# Fitting a minibinder to a PIN family toxin

The surface this binder covers is built from helices and loops, with hydrophobic side chains, accessible backbone groups and scattered charges. It belongs to a putative PIN family toxin from a Burkholderiales toxin-antitoxin system, and the sequence shown may be one domain of the protein.

Target sequence: MKSPPRWVVDTNVLISALLWQGTPSKVFELAGDGGIQLLTSRVLLDELAATLVKPKLARFVEATGLSAADMLRNYRRLASTVAVKPLAQAVSRDSDDDAVLACALAARAAIIVTGDDDLLILGKFMEIPILTVAQALGTAIGSEK

Starting binder, 74 residues: NRERRIRRKIDYFIFMDEQYSKQIKSLEKMLKKSEKTGDLSEEEREFFKKQLESYKKEYPKLKRRQKRFLKSLQ

Predicted starting complex, target first:
Amino acid sequence: MKSPPRWVVDTNVLISALLWQGTPSKVFELAGDGGIQLLTSRVLLDELAATLVKPKLARFVEATGLSAADMLRNYRRLASTVAVKPLAQAVSRDSDDDAVLACALAARAAIIVTGDDDLLILGKFMEIPILTVAQALGTAIGSEK
Amino acid sequence: NRERRIRRKIDYFIFMDEQYSKQIKSLEKMLKKSEKTGDLSEEEREFFKKQLESYKKEYPKLKRRQKRFLKSLQ
């Protein structure tokens, strides 16, 4: 009867999960199994789209055989979008980081998942833990005991 | 709730099947082409070879989970 916990995942984790095989891609499996809900925002989806077309990623995107549009469509199949208001004022030194924090607040997220040391240093935001992918996956396994 | 969980698993399998199958196919083609053209550095070739091997290891596991899931609906 209980809803699965809501997670918000930063853009760089999503890039790693979409472009490479590894631990970040396990987040999609957990969402598919119903162990979590993935929440995102229009701003985060726009950031993902913009990042996937950056020249530094071109060789990796080409290697997938998928377009950026394909990857966005696939992520939108699995994630739910929430309406987000901008934060009252900047929390981090990077406006992209502010977008993930704003989404987490609006989604009433249980966890923010990131590899960004600037976010991880905060430990939490408005009582929402900020965790690496490995740490976040550990909480899902532990809570299923 | 049951119907929503089933739909979410179907969406996951559709998503991951496309991700794995297209990436395997594309990586195989890219690596084979680079044997002829040399358009990848040694470091790039090693990176993509490791990626291909990882996807090839994981894709059968995904397909087995998918088969078990589909059987559970019958």
């Amino acid at each position: 009867m209980k809803s699965p916990p809501r997670w918000v995942v930063d853009t760089n984790v999503l890039i790693s999960a979409l472009l490479w095989q590894g631990t970040p891609s396990k987040v999609f499996e957990l969402a598919g199994d119903g162990g979590i809900q993935l929440l995102t925002s229009r701003v985060l989806l726009d950031e993902l789209a913009a990042t996937l077309v950056k020249p530094k990623l071109a060789r990796f995107v080409e290697a997938t055989g998928l377009s950026a549009a394909d990857m966005l469509r696939n992520y939108r199949r699995l994630a739910s979008t929430v309406a987000v208001k901008p934060l009252a004022q900047a929390v981090s030194r990077d406006s992209d980081d502010d977008a993930v924090l704003a989404c987490a607040l609006a989604a009433r997220a249980a966890i923010i998942v990131t590899g960004d040391d600037d976010l991880l240093i905060l430990g939490k935001f408005m009582e929402i833990p900020i965790l690496t992918v490995a740490q976040a996956l550990g909480t899902a396994i532990g809570s299923e005991k | 709730n049951r119907e929503r969980r089933i739909r979410r698993k179907i969406d996951y399998f559709i998503f991951m099947d496309e991700q794995y199958s297209k990436q395997i196919k594309s990586l195989e083609k890219m690596l084979k082409k680079s044997e002829k053209t040399g358009d990848l550095s040694e470091e790039e070739r090693e990176f993509f070879k490791k990626q291909l091997e990882s996807y090839k290891k994981e894709y059968p596991k995904l397909k087995r989970r998918q088969k078990r899931f589909l059987k559970s609906l019958q």

All structures and binding changes here come from computer prediction, with nothing measured in the lab.

The binder meets the target with two helices. On the first, Tyr12, Phe15 and Met16 gather around target Phe28. On the second, Phe47 and Phe48 rest against target Phe60. Residues belong to the binder unless labelled as the target's, and each candidate is made from, and compared with, the best design so far.

## Leucine in place of Lys9, threonine in place of Tyr12, glutamine in place of Lys22

I'm tempted to drop this candidate. Would that mean missing a better binder?

Result: No, drop it; predicted binding declines sharply. On the first helix, Leu9 gives up lysine's salt bridge to target Asp33. Thr12 still meets target Gly32 but no longer covers target Phe28 and Glu29 as the ring did. Gln22 adds a hydrogen bond to the backbone of target Gly65. The losses probably outweigh that gain, though their shares cannot be separated.

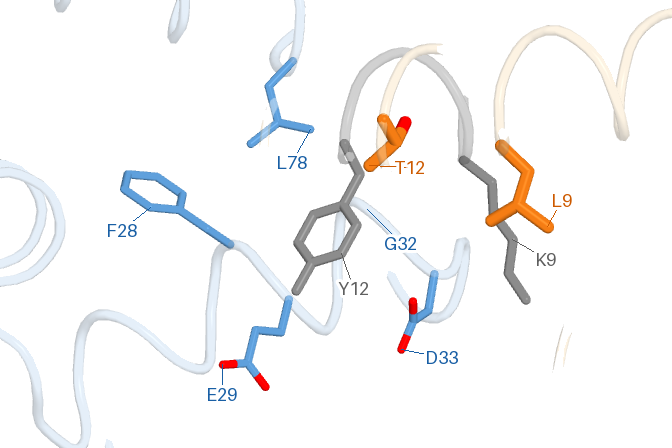
Threonine in place of Tyr12 and leucine in place of Lys9 near target Phe28, Gly32 and Asp33, with old side chains gray, new ones orange and target residues blue. Dashes in these pictures mark polar contacts in a single prediction; the text follows the consensus of the predictions, so the two can differ.

## Glycine in place of Ser26

If this variant were made, would it lose grip on the target?

Result: Yes, its grip is expected to loosen. Ser26, on the first helix, hydrogen-bonds to the target backbone at Glu62, Ala63 and Gly65, whereas glycine only grazes target Ala63. Losing the hydroxyl may be the cost in this setting, along with glycine's tendency to destabilize helices.

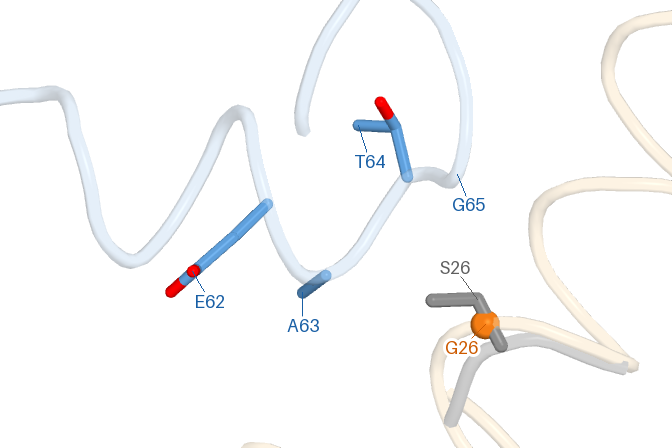
Glycine in place of Ser26, beside target Glu62, Ala63 and Gly65.

## Lysine in place of Ser26

Should this substitution be avoided?

Result: Yes, modelled binding drops. Lysine lies against the same target residues without serine's hydrogen bonds, and Gln23 loses its bond to the backbone of target Leu18. Added bulk seems a poor exchange for a small, well-placed hydroxyl.

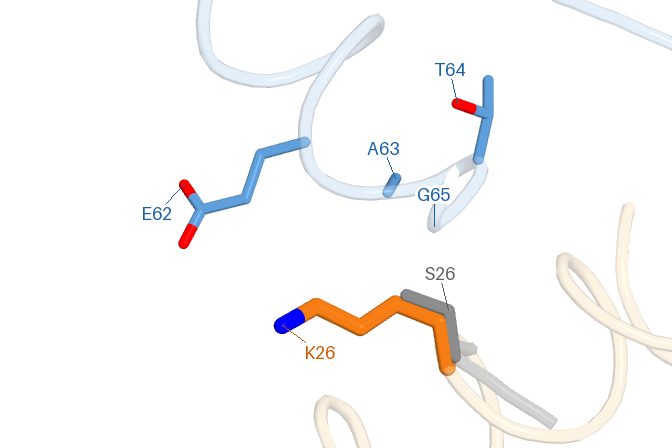
Lysine in place of Ser26, beside target Glu62, Ala63 and Gly65.

## Asparagine in place of Tyr12, leucine in place of Phe47, asparagine in place of Glu58

What is the call on this candidate: keep, cut, or indifferent?

Result: Cut; predicted binding worsens greatly. The binder cannot be placed reliably, so its new contacts are unknown. Previously Tyr12 covered target Phe28, Glu29 and Gly32, Phe47 met target Trp20 and Phe60, and Glu58 only brushed target Gln21. Removing an aromatic ring from each helix is a plausible cause.

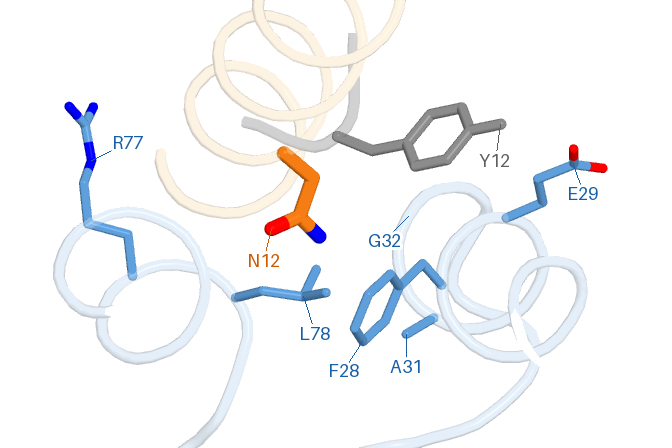
Asparagine in place of Tyr12, with target Phe28, Glu29 and Gly32.

## Glutamate in place of Gln23

What is the impact of this substitution on binding strength?

Result: Computed binding strength decreases. This first-helix position stays against target Thr64 but loses its hydrogen bond to the backbone of target Leu18. Glutamine's amide can donate to a backbone carbonyl and a charged glutamate cannot, which may make the acid a poor fit here.

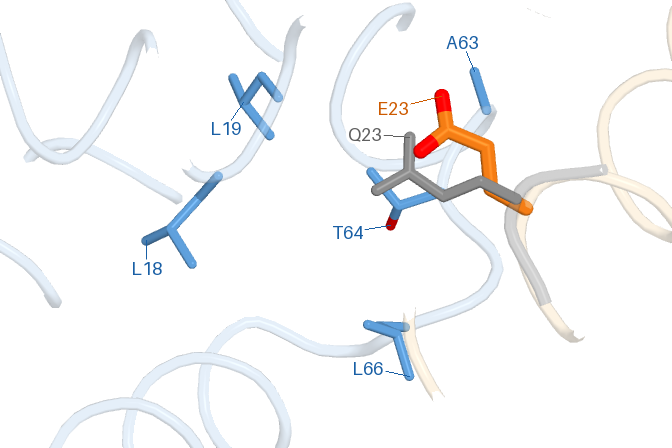
Glutamate in place of Gln23, near target Leu18, Ala63 and Thr64.

## Histidine in place of Arg8, threonine in place of Tyr20, phenylalanine in place of Met30

Would dropping this candidate from the panel mean missing a better binder?

Result: No, drop it; binding is predicted to decline. Along the first helix, His8 gains a hydrogen bond to the backbone of target Ala31, and Phe30 reaches target Glu62 as well as Ala63. However, Thr20 loses tyrosine's bond to target Gln21, and the backbone bond between Gln23 and target Thr64 disappears. No single substitution can be blamed.

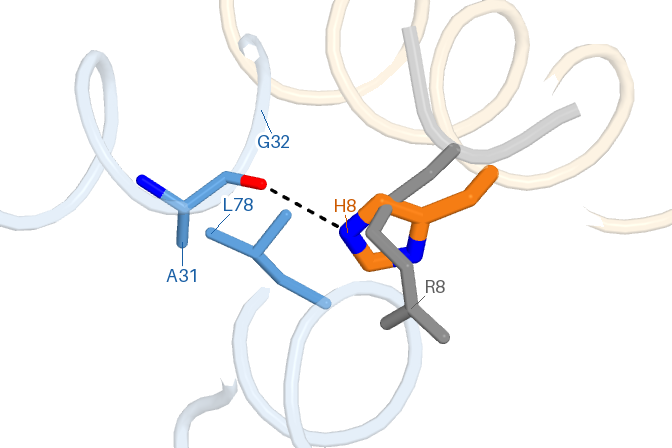
Histidine in place of Arg8, near target Ala31, Gly32 and Leu78.

## Valine in place of Glu18, aspartate in place of Thr37, alanine in place of Arg68

Would a binder with these substitutions lose grip on the target?

Result: Yes, its modelled grip loosens considerably. Glu18, on the first helix, lies against target Leu66, hydrogen-bonds to target Asn74 and pairs with target Arg73, despite the nearby negative charge of target Asp70. Short, nonpolar valine keeps only a faint touch on that leucine. Positions 37 and 68 have no lasting target contact before or after, so any effect of theirs is probably indirect.

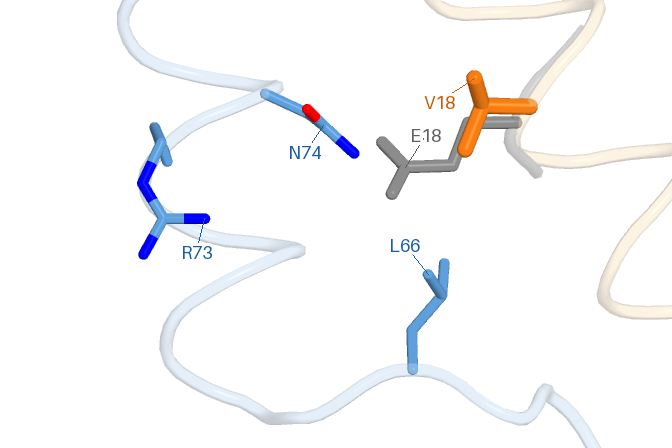
Valine in place of Glu18, near target Leu66, Arg73 and Asn74.

## Isoleucine in place of Arg8

Is this a substitution to avoid?

Result: No, it boosts predicted binding. Arginine, early in the first helix, only skims target Ala31, Gly32 and Leu78. Isoleucine settles against target Gly32, and Tyr12 gains contact with target Leu78. A compact, uncharged side chain may suit this nonpolar patch better than a long, charged one. Ile8 is carried forward in the best design so far.

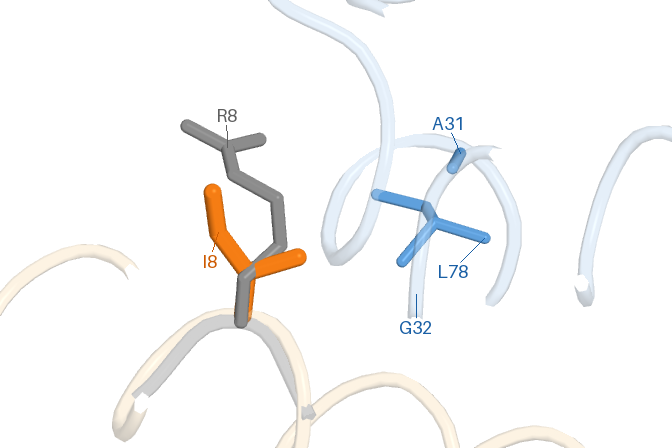
Isoleucine in place of Arg8, near target Ala31, Gly32 and Leu78.

## Asparagine in place of Asp11, histidine in place of Gln23, isoleucine in place of Leu27

Keep, cut, or indifferent: which fits this candidate?

Result: Keep; computed binding improves. On the first helix, Asn11 trades a salt bridge with target Arg77 for a hydrogen bond to its backbone. His23 retains the contacts with target Thr64 and also rests on target Leu19, bonding to its backbone. Ile27 sits against target Ala63, which leucine hardly reached. A closer fit may explain the gain, but the credit belongs to the set. All three join Ile8 in the best design so far.

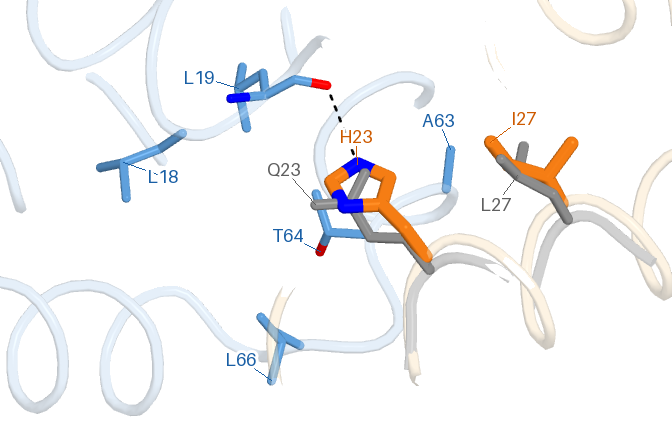
Histidine in place of Gln23 and isoleucine in place of Leu27, near target Leu19, Ala63 and Thr64.

## Valine in place of Glu18

How does this substitution, made alone, affect binding strength?

Result: Predicted binding strength decreases. The hydrogen bond to target Asn74 goes, along with most of the contact with target Leu66. Glutamate's reach and polar tip therefore seem useful. Valine probably contributed to the earlier, larger decline too, though that arose in a different background.

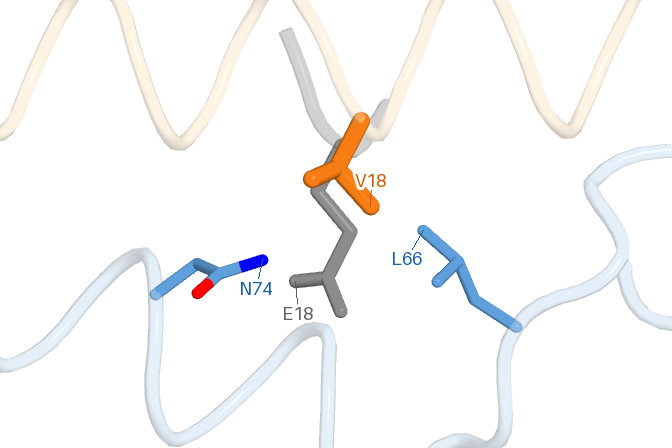
Valine in place of Glu18, near target Leu66 and Asn74.

## Glutamate in place of Arg4

I'm inclined to leave this candidate out. Would I miss a better binder?

Result: No, it is expected to bind about the same. Arg4, near the start of the first helix, only brushes target Gln37, and glutamate finds no lasting partner. The position seems too peripheral for a charge reversal to matter. Arg4 stays.

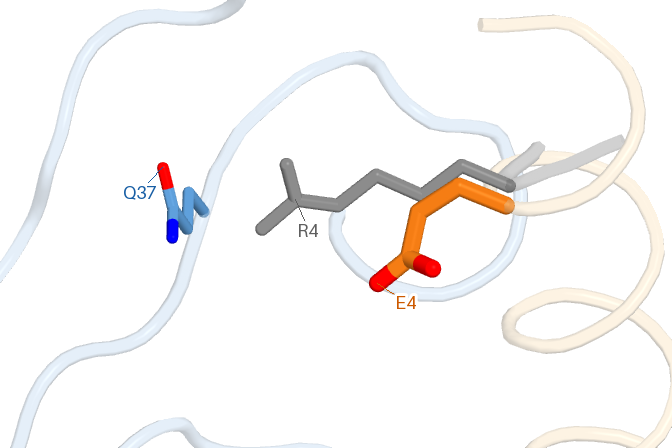
Glutamate in place of Arg4, near target Gln37.

## Asparagine in place of Lys9, arginine in place of Met30, glutamine in place of Tyr55

If this candidate were made, would its hold on the target weaken?

Result: Yes, its predicted hold is much weaker. Asn9 exchanges the salt bridge with target Asp33 for a bond to the backbone of target Gly32. Met30 lay across target Arg59, Glu62 and Ala63, where arginine makes little contact, perhaps through repulsion from target Arg59. On the second helix, Gln55 still touches target Gln21 but loses the bond to its backbone and the contact with target Trp20. Several losses may add up.

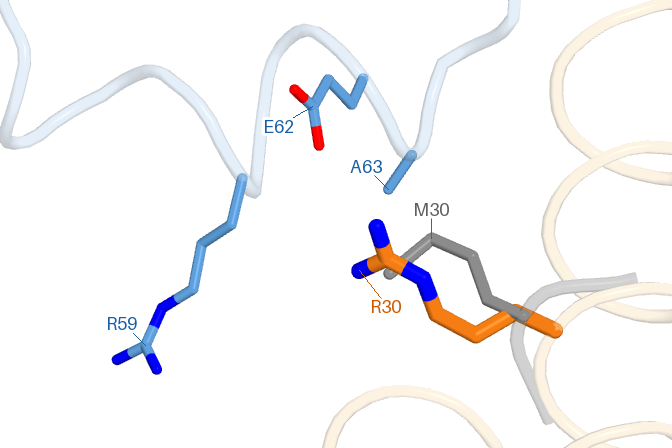
Arginine in place of Met30, near target Arg59, Glu62 and Ala63.

## Threonine in place of Lys9, phenylalanine in place of Glu18, serine in place of Phe48

Should this combination be avoided?

Result: Yes, modelled binding drops steeply. Phe48 nestled against target Arg59, Phe60 and Ala63, and the much smaller serine makes no stable contact. Thr9 bonds to the backbone of target Gly32 but forfeits the salt bridge, while Phe18 meets target Leu66 without bonding to target Asn74. The missing ring at 48 is a likely contributor, though it is not tested alone.

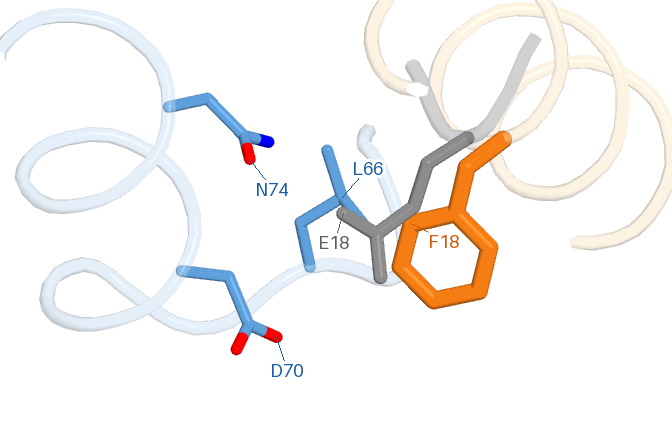
Phenylalanine in place of Glu18, near target Leu66, Asp70 and Asn74.

## Alanine in place of Glu18, Gln19 and Ser26

What is the call on these alanines: keep, cut, or indifferent?

Result: Cut; computed binding is far worse. The first helix loses hydrogen bonds from Glu18 to target Asn74, from Gln19 to the backbone of target Leu18, and from Ser26 to the target backbone at Glu62 and Ala63. Alanine favors helices, but that apparently cannot make up for these polar contacts together.

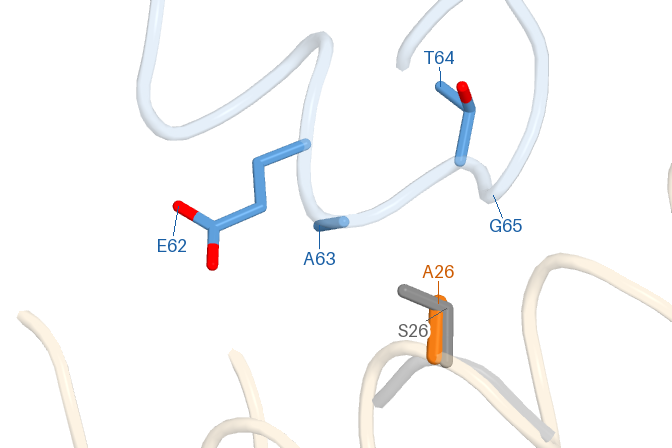
Alanine in place of Ser26, beside target Glu62 and Ala63.

## Tyrosine in place of Phe47

What does this substitution do to binding strength?

Result: Predicted binding strength is essentially unaffected. The second-helix ring remains against target Phe60 and now also touches and hydrogen-bonds to target Trp20. The new bond may only repay the cost of taking a hydroxyl away from water. Phe47 stays.

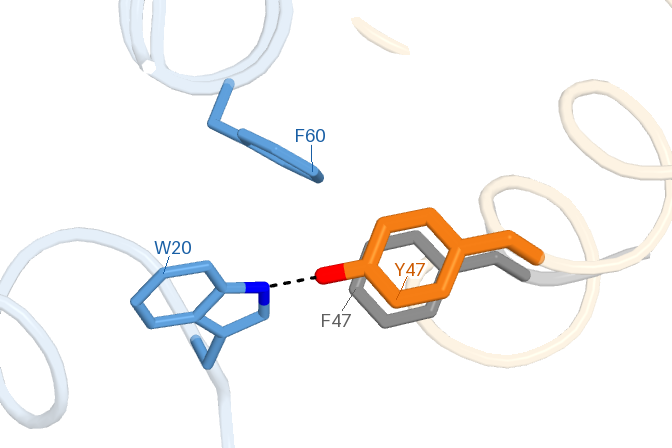
Tyrosine in place of Phe47, near target Trp20 and Phe60.

## Threonine in place of Ile8, glycine in place of Ser26, phenylalanine in place of Tyr55

If I drop this candidate, am I passing over a better binder?

Result: No, its modelled binding is about the same, and it is not carried forward. Position 8 shifts its contact from target Leu78 to target Gly32. Gly26 loses serine's hydrogen bonds, and Phe55 loses contact with target Trp20 and the bond to the backbone of target Gln21. Glycine alone was unfavorable earlier, so its cost may depend on context or be offset here, perhaps by a new backbone bond between Ile27 and target Ala63. The contacts do not settle this.

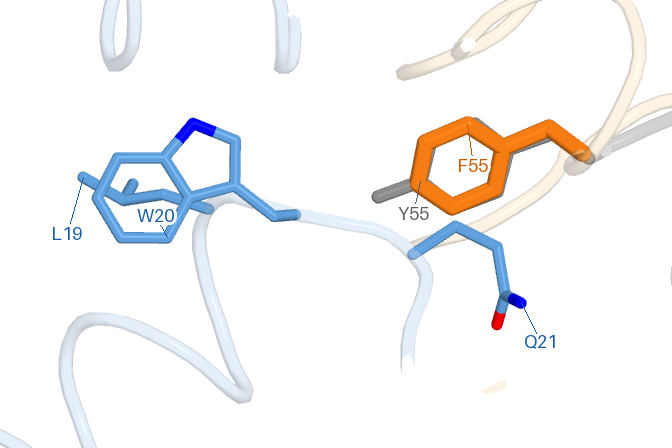
Phenylalanine in place of Tyr55, near target Leu19, Trp20 and Gln21.

## Arginine in place of Tyr55

Would this variant lose grip on the target?

Result: No, its expected grip stays about the same. Arginine still touches and hydrogen-bonds to target Gln21, which may be enough without the ring. His23 loses its contacts with target Leu19 at no evident net cost, so they do not appear essential. Tyr55 stays.

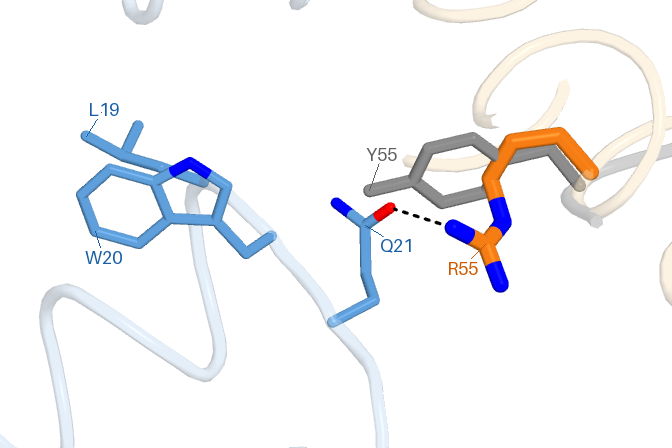
Arginine in place of Tyr55, near target Leu19, Trp20 and Gln21.

## The resulting design

The best design overall has isoleucine in place of Arg8, asparagine in place of Asp11, histidine in place of Gln23 and isoleucine in place of Leu27. It is predicted to bind far better than the starting binder, with a confidently modelled interface.

Final sequence: NRERRIRIKINYFIFMDEQYSKHIKSIEKMLKKSEKTGDLSEEEREFFKKQLESYKKEYPKLKRRQKRFLKSLQ

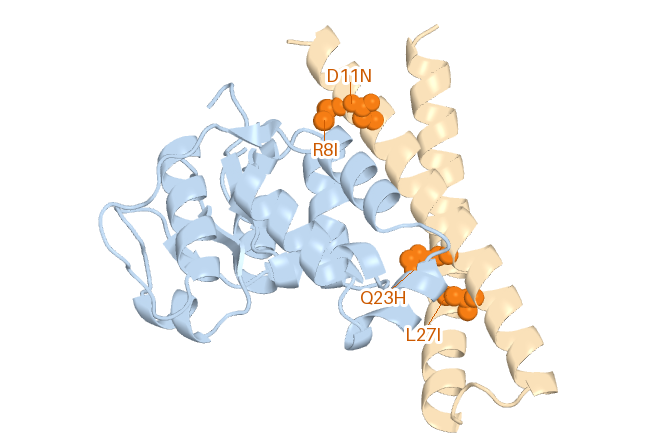
The whole final complex, with the target pale blue, the binder pale orange and side chains that differ from the start as orange spheres.

## What this target wants from a binder

The predictions favor aromatic side chains on both helices: Tyr12 and Phe15 against target Phe28 and Leu78, and Phe47 and Phe48 against target Phe60. Tyrosine also serves at 47. Support for Phe15 comes from its contacts alone, and the other rings are removed only in combinations.

Between these patches, the predictions favor hydrogen-bonding side chains: Glu18 toward target Asn74, and Gln19 and Ser26 toward the target backbone. They also prefer isoleucine to arginine at 8, and favor Asn11, His23 and Ile27 as a set. There is room for glutamate at 4 or arginine at 55.

The clearest substitutions to avoid are valine at 18, glutamate at 23, and lysine or glycine at 26, each of which lowers predicted binding alone, although glycine is tolerated in one combination. With less certainty, the predictions also favor keeping Lys9 paired with target Asp33 and Met30 against target Ala63, since every combination that replaces either fares worse.